The target is 3-deoxy-D-manno-octulosonate 8-phosphate phosphatase KdsC, from Saccharospirillaceae.

Target sequence: MTSSDNATGARDALNLRLKAIKLVVFDVDGVLTDGRLYYSAQGEALKVFNVKDGVGIKLLHDCQVQVAIMTAKDSPMVAQRMADLGIKHYFAGVKDKRFQLDALATQEALAPAQLCFVGDDMVDLPAMSLAGVGICPADAYSLVRQAADLVTPMDGGQGVARFVCDLILMAQGKYDHAYAQSMTPQFEKNRTGTPQ

Starting minibinder sequence: SDSDSNLSDEEKKEILKEAKKIAKKLLKEAKKLPKSKMKEIKKKMKKAEKLLKKGKLLKGLNIMHEIASPYIDNKELRNQIKDLQAIVLVQ

Every structure here, and every verdict on whether a change strengthens, weakens or maintains binding, is computed rather than measured.

Would you keep or drop a binder carrying S69->M, P70->Y, K75->F and N79->R? Drop it; predicted binding suffers greatly. In the starting binder, P70 rests against target R98, and K75 hydrogen bonds to the target backbone at Q146, A147 and A148, while S69 and N79 make only glancing contact. The variant cannot be placed reliably on the target. Phenylalanine cannot supply lysine's hydrogen bonds, which may matter, but this step does not separate the four changes.

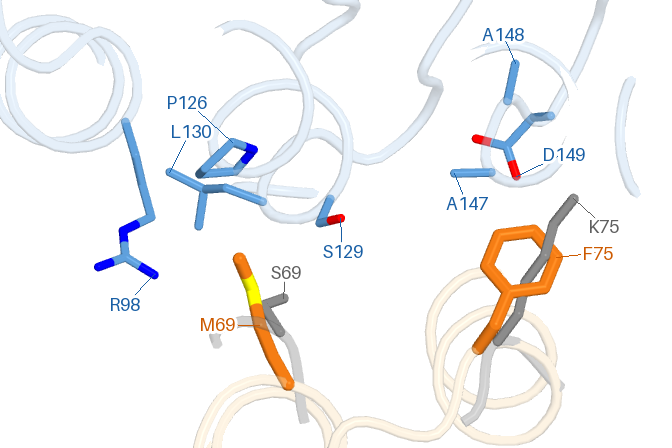
S69->M and K75->F near target R98, S129, L130 and A147, with old side chains in gray, new ones in orange and target residues in blue. Only one of the repeated predictions is pictured each time, with dashes for its possible hydrogen bonds; a bond that most other predictions lack is treated as absent in the text.

Would H65->E help or hurt the interaction with the target? Hurt, the prediction says. H65, on the binder's third helix, hydrogen bonds to the backbone of target S129 and L130; with glutamate there, no dependable bound arrangement emerges. Backbone carbonyls need a hydrogen bond donor, so a plausible reading is that histidine provides one and a charged carboxylate cannot.

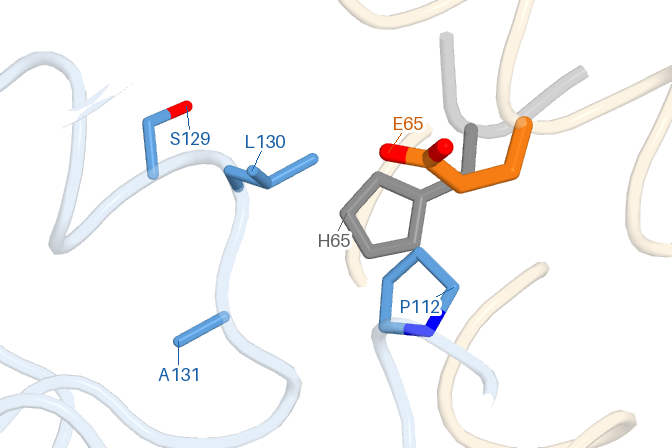
H65->E beside target P112, S129, L130 and A131.

What happens to binding with L58->A and K82->A? It likely falls sharply, so the starting design remains the current lead. Binder L58 only brushes target A111. K82, on the fourth helix, does much more: it lies against target R17 and G132, hydrogen bonds to the backbone of S129 and A131, and forms a salt bridge with D149. The variant's placement is uncertain. Losing the lysine is the likelier cause, though the changes come together.

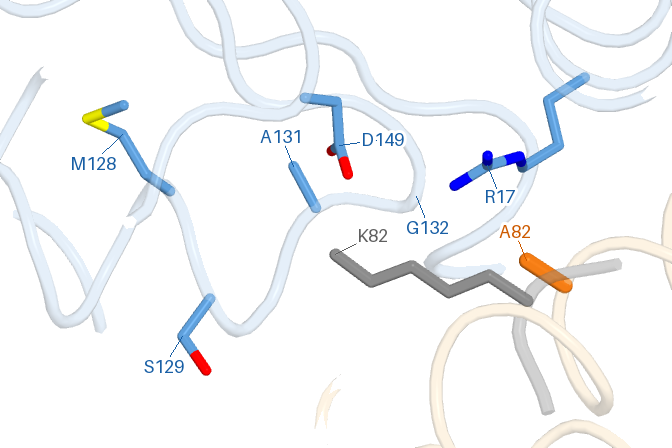
K82->A among target R17, S129, A131, G132 and D149.

Would you keep the H65->N variant or drop it? Keep it; predicted binding improves, and it becomes the current lead. Asparagine retains the hydrogen bond to the backbone of target L130 and gives up the one to S129. Elsewhere, binder K82 gains a bond to the backbone of target M128, while binder K75 loses its bond to target A147. Unlike glutamate, asparagine can donate a hydrogen bond, and it may fit here more comfortably than the larger histidine.

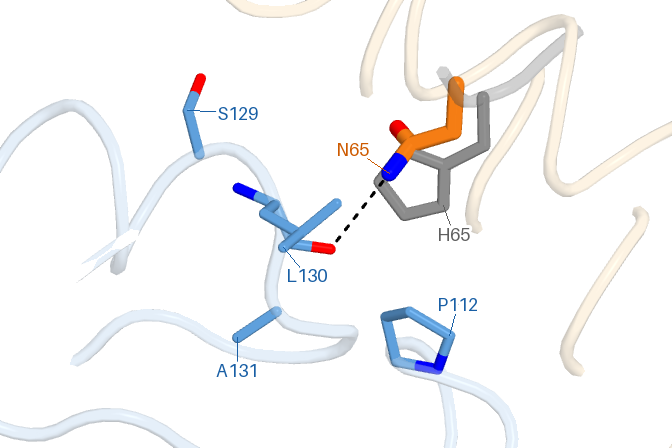
H65->N next to target P112, S129, L130 and A131.

Would E66->R help or hurt the interaction? It is predicted to help, and the change joins the current lead. E66, on the binder's third helix, holds a negative charge close to target D102. Arginine forms a salt bridge with that aspartate and also leans on target P112, while binder K75 recovers its bond to the backbone of target A147. Turning repulsion into attraction probably explains the gain.

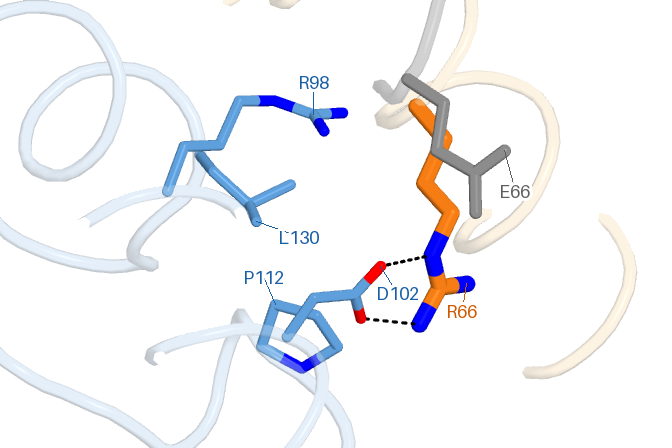
E66->R with target R98, D102, P112 and L130.

What happens to binding with K59->E, N65->V, R66->P and Q85->E? It likely goes far down. Valine loses the hydrogen bond to target L130, and proline loses both the salt bridge to target D102 and the contact with P112. Binder position 85 still touches target A113, and position 59 has no lasting contact either way. The lost polar pairings, along with proline's tendency to disrupt a helix, are reasonable suspects, but this step isolates none of them.

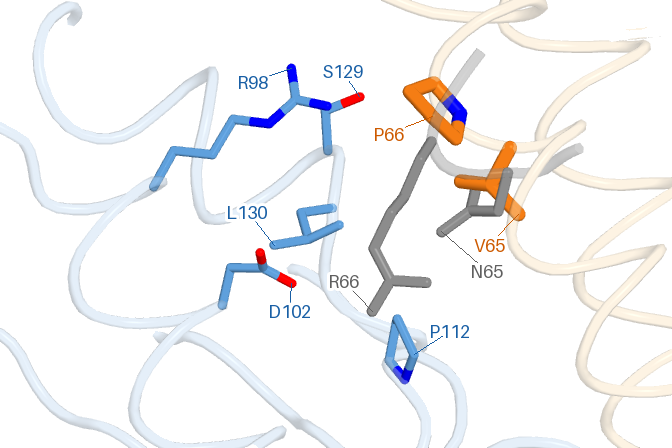
R66->P and N65->V near target R98, D102, P112 and L130.

Would you keep or drop the L89->M variant? Drop it; modelled binding suffers badly. Near the end of the binder's fourth helix, L89 nestles against target A20, A113 and Q114, whereas methionine keeps only Q114. Binder K82 picks up a salt bridge with target D149, and binder K75 loses its bond to target A147. Both leucine and methionine are hydrophobic, so the result suggests that shape matters, with leucine's forked tip spanning this patch better than an unbranched chain.

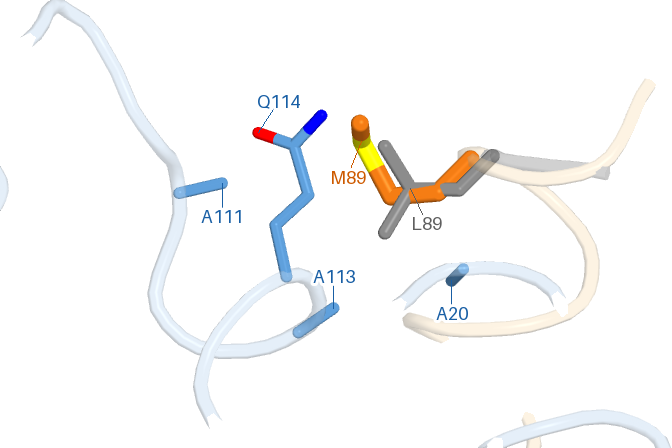
L89->M against target A20, A111, A113 and Q114.

Would K82->Y help or hurt? Hurt, and by a wide predicted margin. In the current lead, K82 hydrogen bonds to the target backbone at M128, S129 and A131, despite sitting near the positive charge of target R17. The tyrosine variant has no trustworthy placement. Lysine's flexible chain and ammonium tip can serve several carbonyls at once, which a rigid ring bearing a hydroxyl probably cannot match.

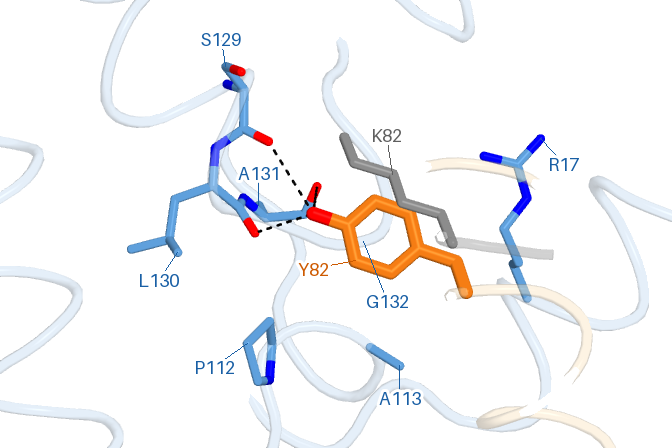
K82->Y among target R17, S129, L130, A131 and G132.

What happens to binding in the variant with N65->Y and R66->W? It likely drops steeply. This step removes the asparagine that bonds to target L130 and the arginine that pairs with target D102, and the binder no longer settles convincingly on the target. Two neighboring aromatic side chains may crowd the site, or the missing charge may be to blame; their effects cannot be told apart.

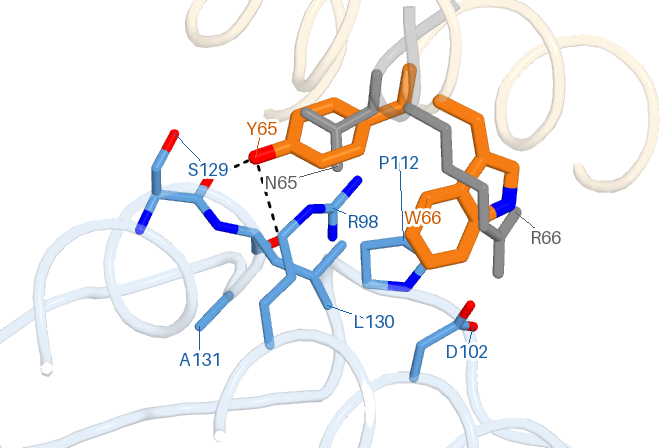
N65->Y and R66->W near target R98, D102, P112 and L130.

Would you keep or drop a variant with N65->D and L89->G? Drop it; binding is expected to be far weaker, and its bound position is unclear. Aspartate offers no side-chain donor for the backbone of target L130, echoing the earlier glutamate. Glycine removes the side chain that covers target A20, A113 and Q114, and it also tends to loosen helices. Either change could account for the loss.

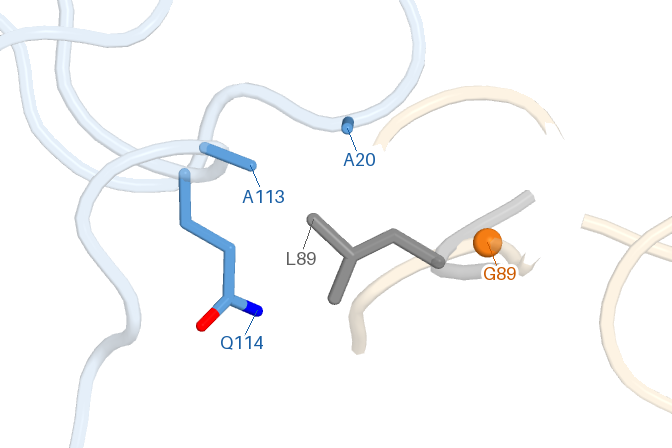
L89->G beside target A20, A113 and Q114.

Would I22->T together with M38->I help or hurt the interaction? Help, by the computed comparison, and both enter the current lead. These positions lie on the binder's first and second helices and have no persistent target contact before or after. At the interface, binder S69 gains a hydrogen bond to target R98 and, through its own backbone, another to target S129. A subtle shift in helix packing is possible, but the contacts do not show how either change acts.

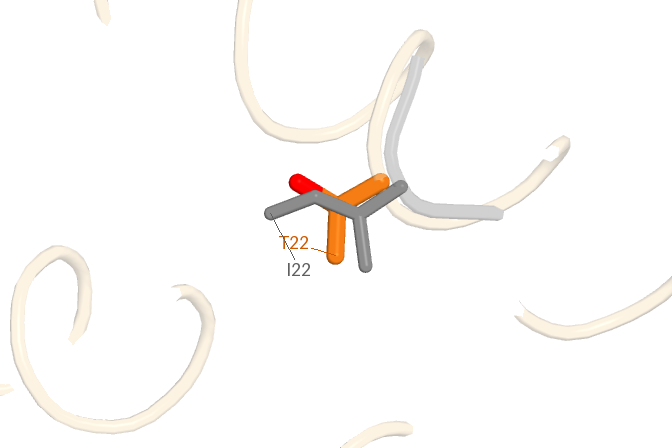
I22->T, with no target residue close enough to be drawn.

What happens to binding with N65->S, R66->K, D83->Q and Q85->L? It likely goes down a long way, and no reliable complex emerges. In the current lead, N65 bonds to target L130, R66 pairs with target D102, D83 forms a salt bridge with target R17, and Q85 rests on target A113. Serine has less reach, lysine keeps the charge with a different geometry, glutamine removes a negative charge, and leucine removes a polar tip. Any of these could contribute.

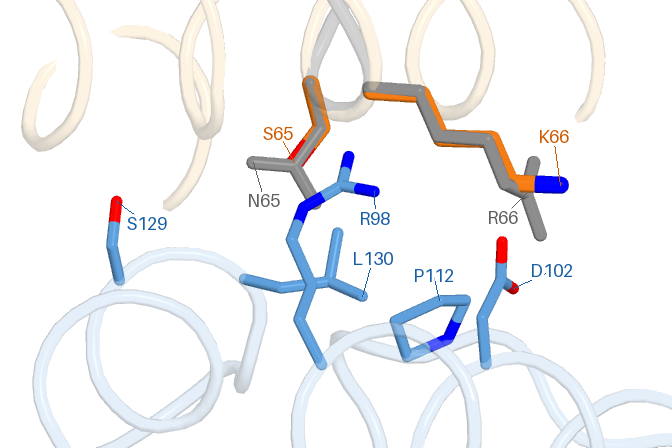
R66->K and N65->S, with the variant laid onto the earlier design's pose, near target R98, D102, P112 and L130.

Would you keep or drop the variant with L33->K, P34->D, K44->Q and K59->E? Keep it; predicted binding improves, making this the current lead. The changes are spread over the binder's first three helices and a loop, and none holds a steady target contact before or after. Elsewhere, binder L58 settles against target A111, and binder N79 hydrogen bonds to target R17. In exchange, binder R66 and P70 lose their packing on target P112 and R98, and binder R78 loses its bond to target S129. This mixed trade does not clearly explain the gain, though it suggests K59->E was not the main problem in its earlier combination.

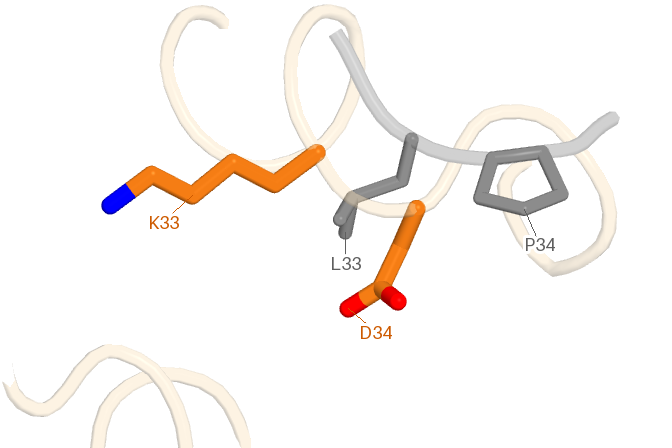
L33->K and P34->D, with the old binder laid onto the new pose and no target residue near enough to draw.

Would Q85->F with A86->Y help or hurt? Hurt severely, according to the prediction. On the binder's fourth helix, Q85 lies against target A113, and A86 tucks against target L16 and R17. The variant sits differently on the target, with F85 on target P153 and F163, and Y86 also on F163. The original site may lack room for the added bulk, particularly where alanine sits, although neither change is tested alone.

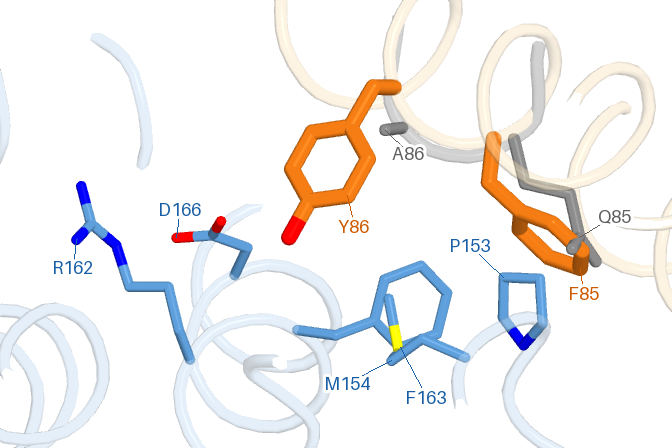
A86->Y and Q85->F, with the old binder laid onto the new pose, near target P153, M154, R162 and F163.

What happens to binding with R66->Y, I72->L, N79->A and K82->Y? It likely declines greatly. Binder Y66 touches target P112 but has a hydrogen bond to D102 in place of the salt bridge. A79 loses the bond to target R17, and loop position 72 stays marginal. Y82 spreads over target R17, P112, A113, A131 and G132 and bonds to the L130 backbone, but lysine's bonds to S129 and A131 vanish, as does binder N65's bond to L130. Broader packing apparently cannot replace these polar contacts, consistent with K82->Y alone.

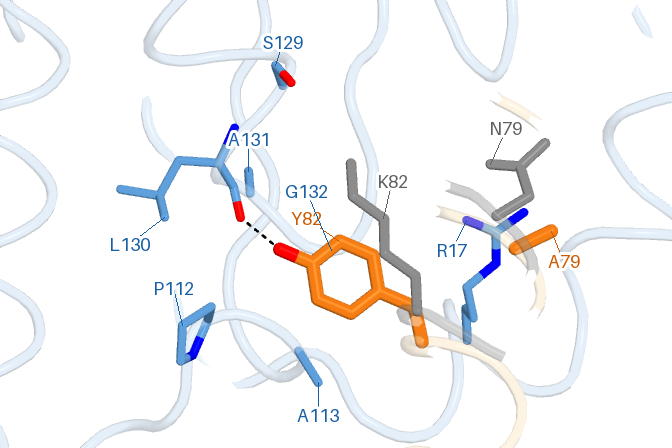
K82->Y and N79->A among target R17, P112, A113, L130 and G132.

Would you keep or drop the variant with A86->S and L89->T? Drop it; computed binding suffers heavily. Serine still lies against target L16 and R17, while threonine keeps target A20 and Q114 but no longer reaches A113. So small a contact difference does not fully explain so large a loss. Placing hydroxyl groups against a mostly nonpolar surface may be costly, but the step cannot assign that cost to either change.

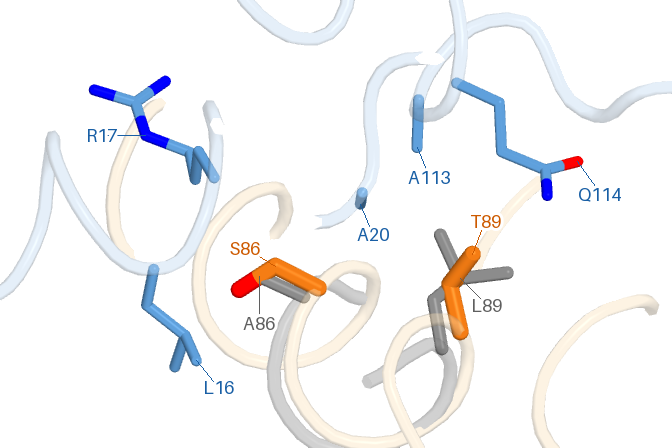
L89->T and A86->S beside target L16, R17, A20, A113 and Q114.

The best design overall carries I22->T, L33->K, P34->D, M38->I, K44->Q, K59->E, H65->N and E66->R. It is predicted to bind far better than the starting design, and its interface is modelled with confidence.

Final sequence: SDSDSNLSDEEKKEILKEAKKTAKKLLKEAKKKDKSKIKEIKKQMKKAEKLLKKGKLLEGLNIMNRIASPYIDNKELRNQIKDLQAIVLVQ

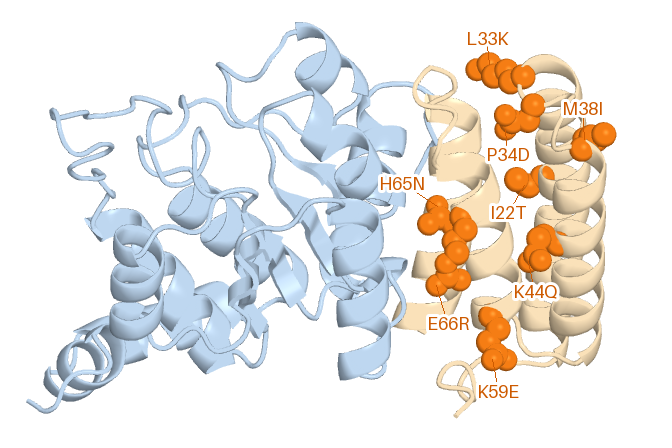
The whole final complex, with the target in pale blue, the binder in pale orange and side chains that differ from the start as orange spheres.

The predictions favor a binder whose third and fourth helices combine hydrogen bonds to the target backbone with matched charges and snug packing. On the third helix, they favor a compact neutral donor, asparagine, at 65 for target L130, and a positive arginine at 66 for target D102. Binder S69 adds bonds to target R98 and S129, and binder L58 covers target A111.

On the fourth helix, they favor lysine at 82 for the target backbone at S129 and A131, and leucine at 89 for target A20, A113 and Q114. Less directly tested are binder K75, which bonds to the backbone of target Q146 and A148; N79 and D83, which engage target R17; Q85, on target A113; and the small nonpolar A86 and V90, along target L16 and its neighbors.

They disfavor acidic side chains at binder positions 65 and 66, tyrosine at 82, and even the seemingly mild methionine at 89. Combined changes also caution against proline at 66, paired aromatics at 65 and 66 or at 85 and 86, and polar replacements at 86 and 89. Changes away from the interface can improve predicted binding too, for reasons the contacts leave open.